# Designing a nanobody against a GH18 domain-containing protein

The target was a GH18 domain-containing protein from Pentapetalae.

Target sequence: MAYDFNSPGRSTVTGPPAALYNPGTQLSGDYGIRSWTQSGSGIPSNKLVLGLPFYGYAWRLVAANNHGFSAPASGPAVSPKGELGYGQIKNFISANRATKVYDAAVGSNYCYAGTTWIGYDDTESIRAKVSYVKQNGLLGYFAWHVGADDDGRTLSRAAASEF

Starting nanobody, numbered sequentially along the chain: EVQLVESGGGLVQAGGSLRLFCAASGFTFGNANAAWLRQAPGKRREWVALILGGGTLAYADSVKDRFTISRDNAKNTVSLQMNSLKPEDTAIYFCARELQPGLFLWGQGTQVTVSS

Structure prediction before any mutation:
């Protein structure tokens, strides 16, 4: 898998939905690519395309002051299953003046305001994933659910400028 | 070896039709999500048509009502019927099959050229 690793339906703690790296676990894009390229009749990396998720997941935090990865959560937030498109996430950030965080070791973004925590991809993590595509000789990238980008196509343009 | 092979491309006059085929070799398409994409000269790759594991279909606005994606599990293929072709449809067409969420196997592509 390269995305949907963590969601409110899968976990009672916050976590990166589409981590690029997650050392010590199998829940990352890097692990998935290595698994398909290094097994017996492994697929050549130049036939693989990395999907870029233009969506994220929202959790309801148990305590507003515990807002990192693996923070206790009571369920989905904002939507019935917690899923939000990038445009909706940007609206949330603007409307609530949410704090944005990029974790470079994981290659994932999140934001929070009050008891709402959203793991998602933003320009930083998209650029990191596109750089990964180039460095590892993948065929390319593919934006999944492109209609979920914002009106200015912020994630699409970040991916293109890095590629 | 595990691969996707596109076929059925070629030169066609505007208003004509083509049918592209994507054959899986070394594995089964099954009910995995699959797509057709294209890349025109000087343009970025764009999605064209999707077929999801549950049978849901989606099309880009530029091809809606002219193109039809279908799956034939007995032949281990996904196909794209392209009708009412326009010069703007000229592109290399690629087949993609999802291996796992967020990771896609792509074929090498087949050229479609639509003459005016």
């Amino acid at each position: 898998m390269a995305y949907d690793f963590n969601s409110p339906g899968r976990s009672t703690v916050t976590g990166p939905p589409a981590a690029l790296y997650n050392p010590g676990t199998q829940l990352s894009g890097d692990y998935g690519i290595r698994s398909w390229t290094q097994s017996g009749s492994g697929i050549p990396s130049n036939k693989l395309v990395l999907g870029l998720p233009f969506y994220g997941y929202a959790w309801r935090l148990v305590a507003a002051n515990n807002h990192g990865f693996s923070a206790p959560a009571s369920g989905p937030a904002v939507s019935p299953k917690g899923e939000l498109g990038y445009g909706q996430i940007k609206n949330f950030i603007s409307a609530n003046r949410a704090t944005k965080v990029y974790d470079a070791a994981v290659g994932s973004n999140y934001c929070y305001a009050g008891t709402t925590w959203i793991g998602y991809d933003d320009t930083e993590s998209i650029r990191a994933k596109v750089s990964y595509v180039k460095q590892n000789g993948l065929l390319g990238y593919f934006a999944w659910h492109v209609g979920a980008d914002d009106d200015g196509r912020t994630l699409s343009r970040a991916a293109a400028s890095e590629f | 070896e595990v691969q996707l092979v596109e076929s059925g491309g070629g030169l066609v006059q505007a208003g004509g039709s083509l049918r592209l085929f994507c054959a899986a070799s070394g594995f089964t398409f099954g009910n995995a999500n699959a797509a057709w994409l294209r890349q025109a000269p000087g343009k970025r790759r764009e999605w064209v048509a999707l077929i999801l594991g549950g049978g849901t279909l989606a099309y880009a606005d530029s091809v809606k009502d002219r193109f039809t994606i279908s799956r034939d599990n007995a032949k281990n293929t996904v196909s794209l019927q392209m009708n009412s072709l326009k010069p703007e449809d000229t592109a290399i067409y690629f087949c993609a099959r999802e291996l796992q969420p967020g990771l896609f196997l792509w074929g090498q592509g087949t050229q479609v050229t639509v003459s005016s």

All structures and outcomes here were computed, and none has been tested by experiment.

## 1. Alanine 58 to histidine and glycine 102 to phenylalanine

The first design combined alanine 58 to histidine in CDR2 with glycine 102 to phenylalanine in CDR3, and it was predicted to bind far more tightly than the starting nanobody.

The binder's Gly102 had used its backbone to hydrogen-bond with target Tyr3 and Gly51. Phenylalanine kept the Gly51 bond, gave up the other, and set its ring against target Asp4, Phe5, Ala18, Pro53 and Tyr55. The binder's His58 only grazed target His145, where alanine had made no lasting contact. Filling a largely nonpolar site with a ring seemed the likelier source of the gain, although neither mutation was tested alone. Both went into the parent sequence.

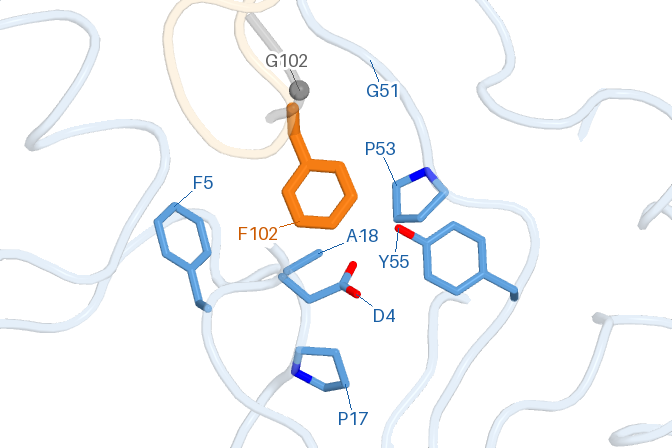
Glycine 102 to phenylalanine, with the old residue in gray, the new side chain in orange, and target residues including Phe5, Ala18, Pro53 and Tyr55 in blue. In every panel, a dashed line is a polar contact in that particular model; the text follows the consensus of the predictions, so the two can differ.

## 2. Asparagine 33 to glycine

Changing asparagine 33 to glycine in CDR1 was expected to reduce affinity. The asparagine had rested against target Trp144, and glycine had no side chain to offer that broad ring. The binder's Phe104 also lost touch with Trp144, suggesting that Asn33 helped support the packing around it. The asparagine stayed.

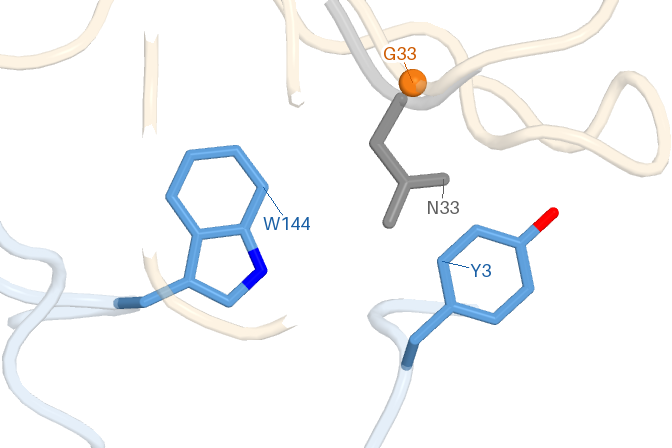
Asparagine 33 to glycine, with target Tyr3 and Trp144.

## 3. Proline 101 to phenylalanine

With proline 101 to phenylalanine in CDR3, the modelled interaction got much weaker. Both residues packed against target Tyr3, Asp4 and Phe5, and although the binder's Phe102 lost its contact with target Asp4, the contacts hardly explained so large a drop. Proline restricts the backbone and may have held the loop in a useful shape. It was retained.

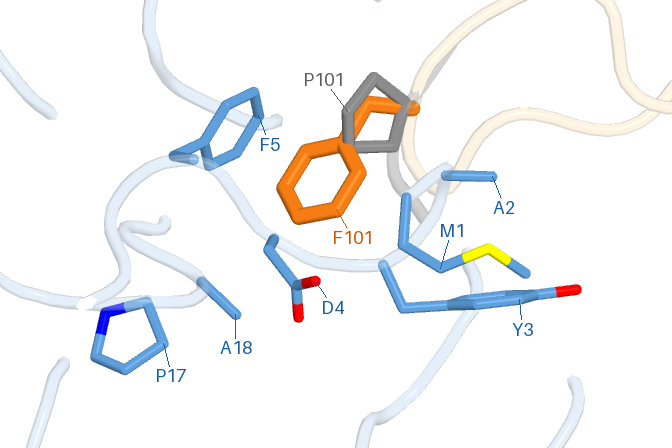
Proline 101 to phenylalanine, beside target Tyr3, Asp4 and Phe5.

## 4. Glutamine 100 to leucine

The design carrying glutamine 100 to leucine in CDR3 was inferior to the parent sequence by the score. Glutamine had touched Gly32 and hydrogen-bonded to Trp36, both in a target helix. Leucine kept the Gly32 contact, but its hydrocarbon side chain could not make the bond, which plausibly accounted for part of the loss. The binder's Leu105 also came away from target Lys47. The mutation was dropped.

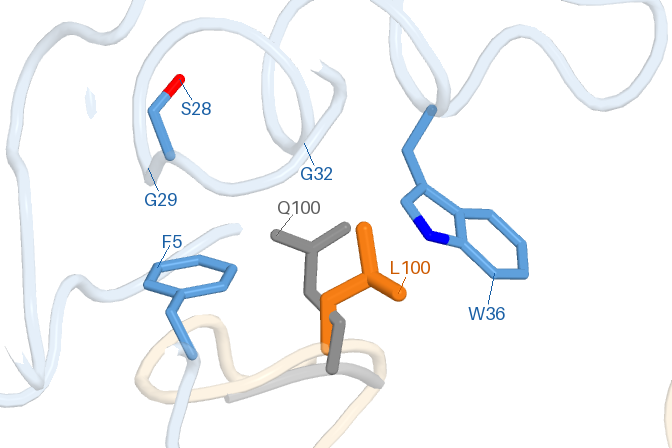
Glutamine 100 to leucine, near target Gly32 and Trp36.

## 5. Leucine 105 to aspartate

Mutating leucine 105 to aspartate, at the end of CDR3, was expected to reduce affinity sharply. Leucine had packed against target Lys47, and one might have imagined a salt bridge in its place, but the variant could not be positioned reliably on the target. Much of a lysine side chain is hydrocarbon, and a short, charged aspartate was probably a poor partner for that surface. Leu105 remained in the parent sequence.

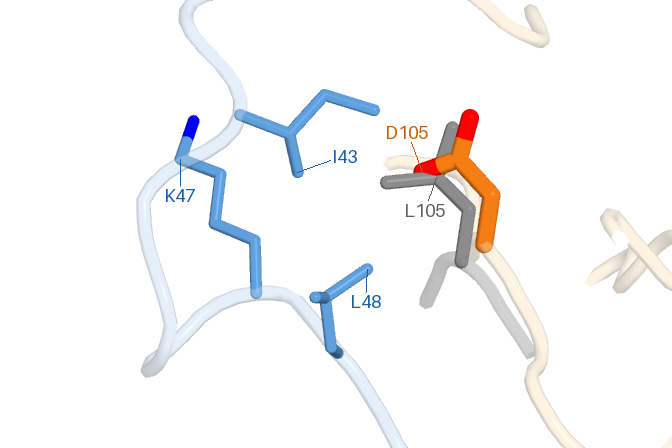
Leucine 105 to aspartate, with target Ile43, Lys47 and Leu48.

## 6. Leucine 103 to aspartate and phenylalanine 104 to leucine

This design paired leucine 103 to aspartate with phenylalanine 104 to leucine, both in CDR3, and it was predicted to bind far more weakly.

In the parent sequence, Leu103 sat among target Ile33, Trp36 and Leu48. The binder's Phe104 formed a backbone hydrogen bond with target Val49 and packed against Gly51, Phe142 and Trp144 on the target's strands. The variant had no trustworthy bound arrangement. Putting a charge in a greasy pocket and removing an aromatic ring could each have been costly, and their effects could not be separated. Neither was kept.

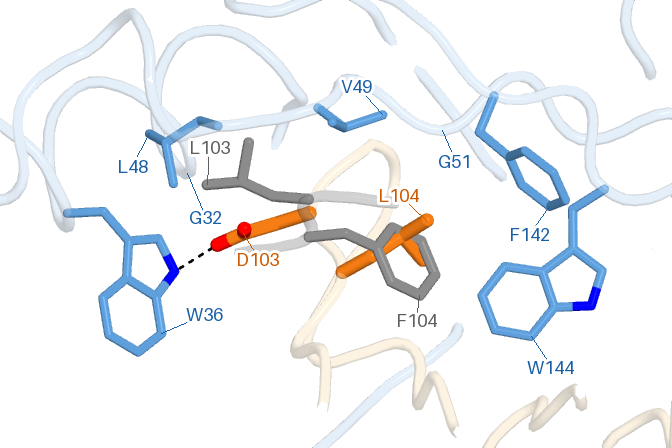
Leucine 103 to aspartate and phenylalanine 104 to leucine, with target Trp36, Leu48, Val49, Phe142 and Trp144.

## 7. Leucine 52 to glutamate and leucine 103 to tyrosine

Leucine 52 to glutamate in CDR2, together with leucine 103 to tyrosine in CDR3, made the modelled interaction much weaker.

The binder's residue 52 exchanged its contact with target Trp144 for one with Ala2. Tyr103 still touched target Ile33, but it left Trp36 and Leu48 for Gly29, Leu50 and Leu138. These shifts suggested that the larger ring did not fit where leucine had, though this design alone could not assign the blame. The parent sequence was unchanged.

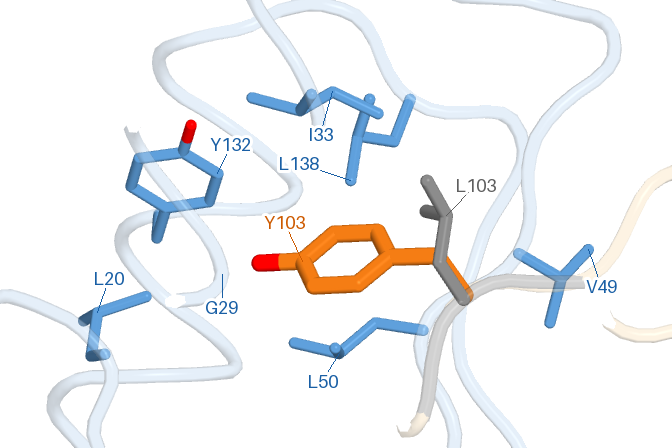
Leucine 103 to tyrosine, among target Gly29, Ile33, Leu50 and Leu138.

## 8. Phenylalanine 104 to lysine

On its own, phenylalanine 104 to lysine in CDR3 was predicted to weaken binding. The backbone hydrogen bond with target Val49 survived, but the side chain left target Gly51, Phe142 and Trp144 and lay against Tyr3. The binder's framework residues Arg45 and Trp47 picked up contacts with target Phe142 and Trp144, respectively, apparently without making up for the missing ring. Phenylalanine was retained.

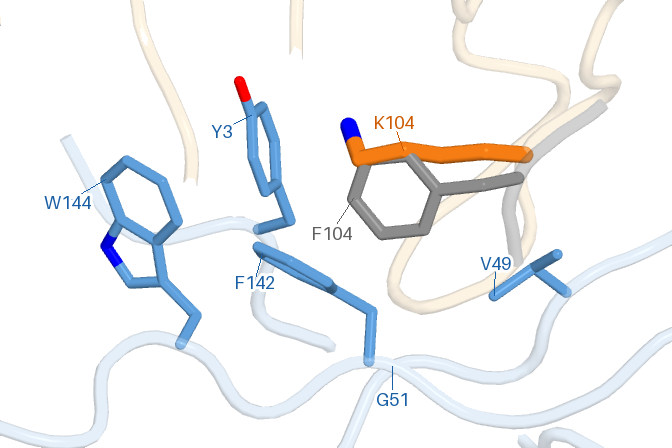
Phenylalanine 104 to lysine, with target Tyr3, Val49, Phe142 and Trp144.

## 9. Leucine 103 to arginine and phenylalanine 104 to tyrosine

The CDR3 combination of leucine 103 to arginine and phenylalanine 104 to tyrosine was far inferior by the score. Its placement on the target was too uncertain for new contacts to be read. Arginine brought bulk and charge to the position facing target Ile33, Trp36 and Leu48, while tyrosine added only a hydroxyl to the ring facing Phe142 and Trp144. Arginine was thus the more obvious suspect, but that remained an inference. Both mutations were discarded.

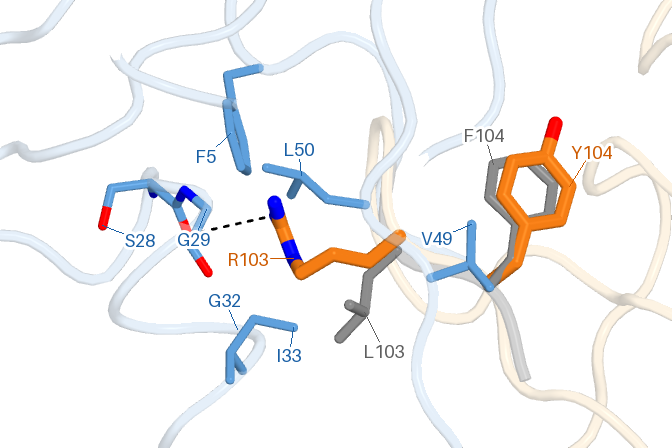
Leucine 103 to arginine and phenylalanine 104 to tyrosine, near target Gly32, Ile33, Val49 and Leu50.

## 10. Leucine 105 to methionine

The design with leucine 105 to methionine in CDR3 was predicted to bind more weakly. Methionine packed on target Ile43 instead of Lys47, and the binder's Phe104 lost its contact with target Trp144. The penalty was milder than with aspartate, consistent with a preference for a nonpolar residue here, and leucine's branched shape may have steadied the loop better than a flexible chain. Leucine stayed.

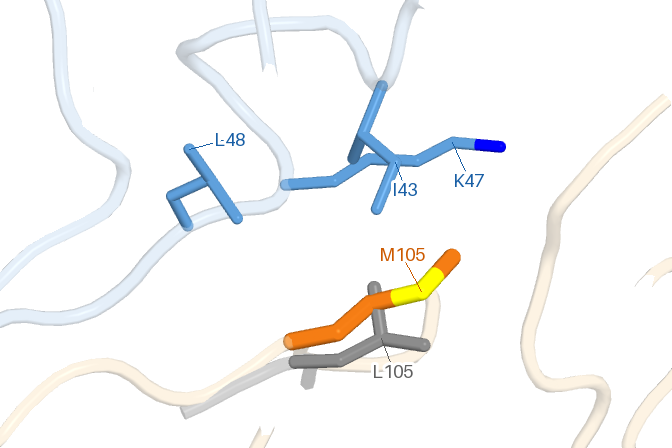
Leucine 105 to methionine, beside target Ile43 and Lys47.

## 11. Alanine 96 to methionine

At the base of CDR3, alanine 96 to methionine was expected to enhance affinity. Alanine had made no persistent contact, whereas methionine reached target Val49 and Phe142, probably filling spare room over these nonpolar strand residues.

The surrounding packing adjusted. The binder's Trp47 gained contact with target Phe142 as its Phe104 and Trp106 lost theirs, and its Phe27 met target Trp36. Met96 joined the parent sequence.

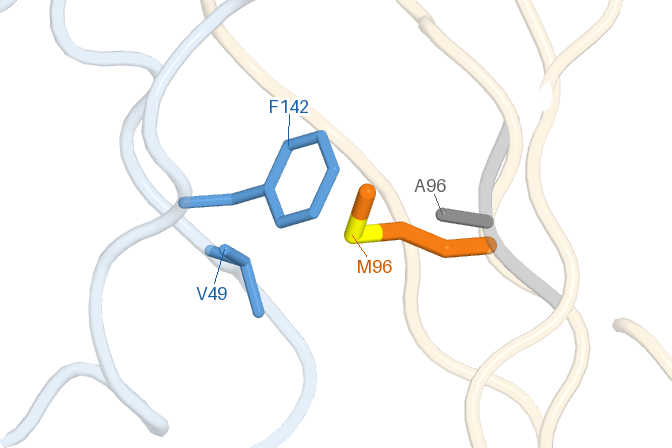
Alanine 96 to methionine, with target Val49 and Phe142.

## 12. Phenylalanine 102 to tyrosine and leucine 103 to proline

When phenylalanine 102 to tyrosine was combined with leucine 103 to proline in CDR3, the modelled interaction got far weaker, and no dependable complex emerged.

This stretch of the binder had run alongside a target strand, held by backbone hydrogen bonds from Phe102 to target Gly51 and from Phe104 to target Val49. A proline between them could have distorted that pairing while also giving up leucine's fit against target Ile33, Trp36 and Leu48. The tyrosine's share of the loss was unknown, and neither mutation was carried forward.

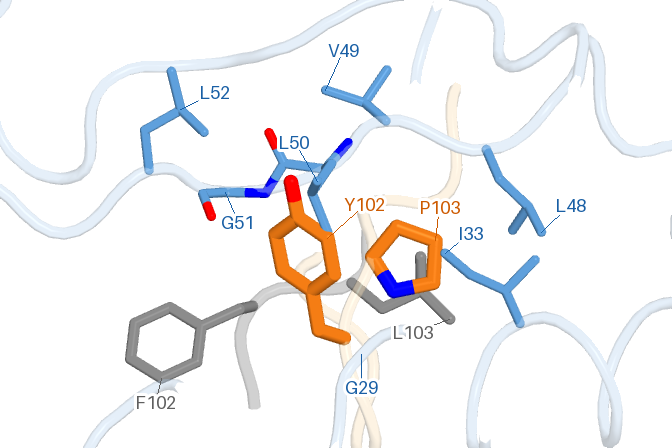
Phenylalanine 102 to tyrosine and leucine 103 to proline, laid onto the parent sequence's pose beside target Ile33, Leu48, Val49 and Gly51.

## 13. Glutamine 100 to serine

Changing glutamine 100 to serine in CDR3 left predicted affinity about the same. Serine lost the contact with target Gly32 but kept a hydrogen bond to target Trp36, which leucine had been unable to do. In this setting the bond seemed to matter more than side-chain length. With nothing gained, the parent sequence kept Gln100.

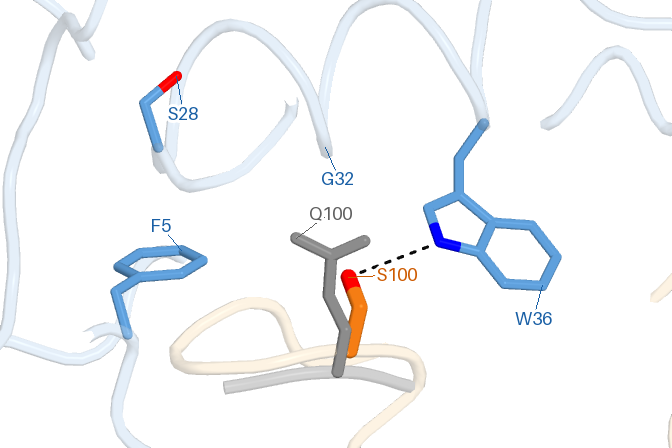
Glutamine 100 to serine, with target Gly32 and Trp36.

## 14. Methionine 96 to phenylalanine

Methionine 96 to phenylalanine, at the CDR3 base, was expected to reduce affinity. The ring still met target Phe142 but no longer touched Val49. Since alanine had reached neither, the site appeared to suit a side chain both long and flexible enough to lie against the two together. Methionine was kept.

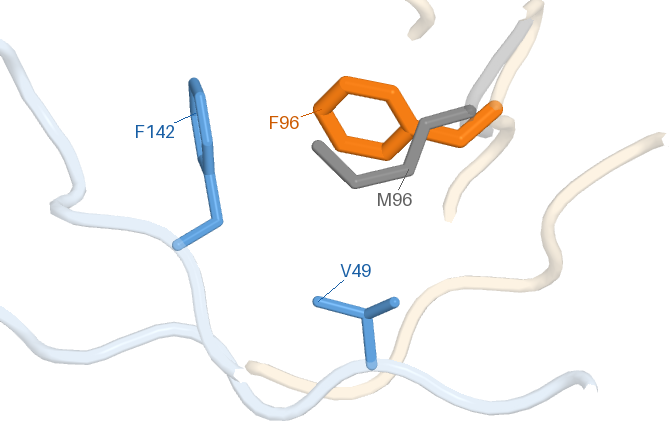
Methionine 96 to phenylalanine, next to target Val49 and Phe142.

## 15. Leucine 50 to phenylalanine and leucine 99 to isoleucine

The design with leucine 50 to phenylalanine in CDR2 and leucine 99 to isoleucine in CDR3 was inferior by the score.

Both positions kept their target partners: Phe142 and Trp144 for residue 50, and Trp36 for residue 99. Nearby, the binder's Asn33 and Phe104 lost contact with target Trp144 while its His58 gained one, and its Trp47 left target Val146. The larger ring may have crowded its neighbours, but an effect of isoleucine could not be excluded. Both leucines remained.

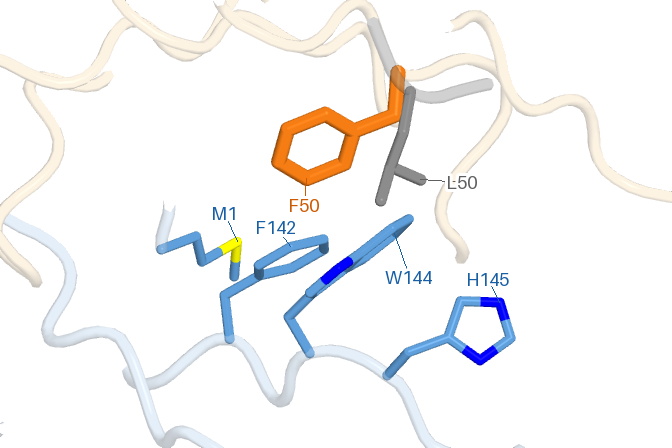
Leucine 50 to phenylalanine, with target Phe142, Trp144 and His145.

## 16. Leucine 52 to glutamate

Made alone, leucine 52 to glutamate in CDR2 was predicted to tighten binding. Glutamate packed on target Trp144, as leucine had, and the binder's His58 gained a contact with target His145. Glutamate's methylene groups can rest on a ring while its carboxylate faces water, but no new salt bridge or hydrogen bond appeared, so the contacts explained the gain only in part.

The result pointed to Tyr103 as the likely problem in design 7, although the parent sequence had since acquired Met96. Glu52 was adopted.

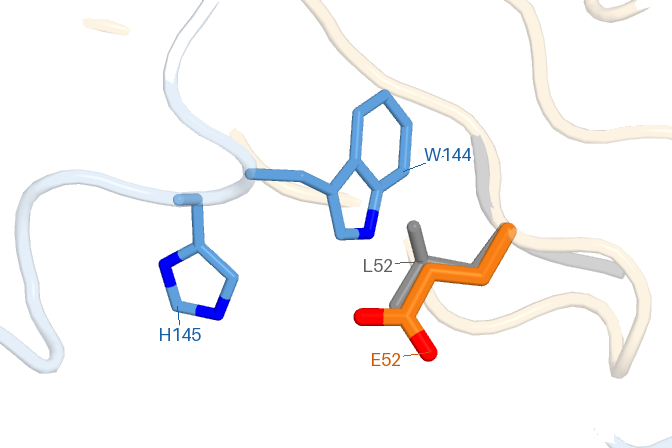
Leucine 52 to glutamate, beside target Trp144 and His145.

## 17. Glutamine 100 to serine

Glutamine 100 to serine was tried again, now with Glu52 in the binder, and the modelled interaction got weaker. Serine again hydrogen-bonded to target Trp36, but glutamine in this parent sequence had also packed against both Trp36 and Gly32. The binder's Phe102 and Leu105 lost contacts with target Pro17 and Ile43, respectively. Shortening the side chain may have cost more than in design 13 because there was more packing to lose. Gln100 was retained.

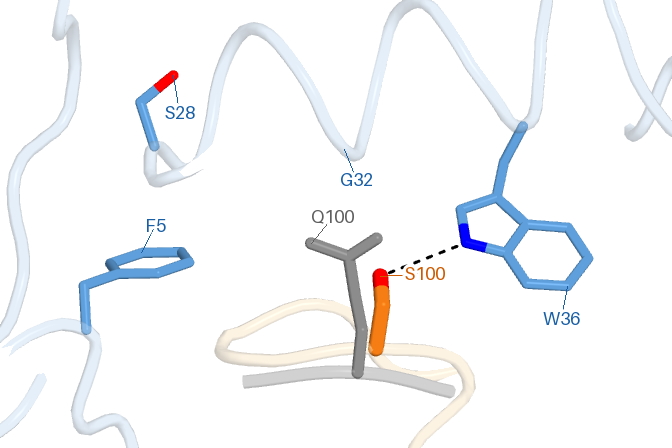
Glutamine 100 to serine, near target Gly32 and Trp36.

## The final design

The best design was the sixteenth, which carried leucine 52 to glutamate, alanine 58 to histidine, alanine 96 to methionine and glycine 102 to phenylalanine. It was predicted to bind far more tightly than the starting nanobody, and its interface was modelled with confidence.

Final sequence: EVQLVESGGGLVQAGGSLRLFCAASGFTFGNANAAWLRQAPGKRREWVALIEGGGTLHYADSVKDRFTISRDNAKNTVSLQMNSLKPEDTAIYFCMRELQPFLFLWGQGTQVTVSS

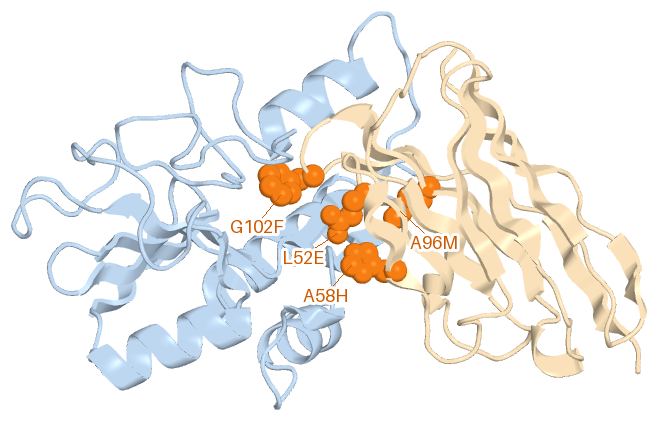
The final complex, with the target in pale blue, the binder in pale orange and the side chains that differ from the start as orange spheres.

## What this target wants from a binder

The predictions favored a CDR3 paired along a target strand, with backbone hydrogen bonds from binder residues 102, 104 and 106 to target Gly51, Val49 and Lys47. The preferred side chains there were mostly nonpolar: proline at 101 against target Tyr3 and Phe5, phenylalanine at 102 by Phe5, Ala18 and Pro53, leucine at 103 among Ile33, Trp36 and Leu48, phenylalanine at 104 on Trp144, and leucine at 105 against Ile43 and Lys47.

Around this core, they favored a flexible methionine at binder position 96, spanning target Val49 and Phe142, and a glutamine at 100 that both packed on and hydrogen-bonded to target Trp36. The binder's Asn33, Leu50 and Glu52 surrounded target Trp144, with its His58 beside target His145.

The predictions disfavored charge at binder positions 104 and 105, phenylalanine at 96 or 101, glycine at 33 and leucine at 100. Every design that replaced Leu103 was far inferior, though each also carried a second mutation. Added bulk was favored where it appeared to fill unused space, and generally disfavored where a side chain already fitted.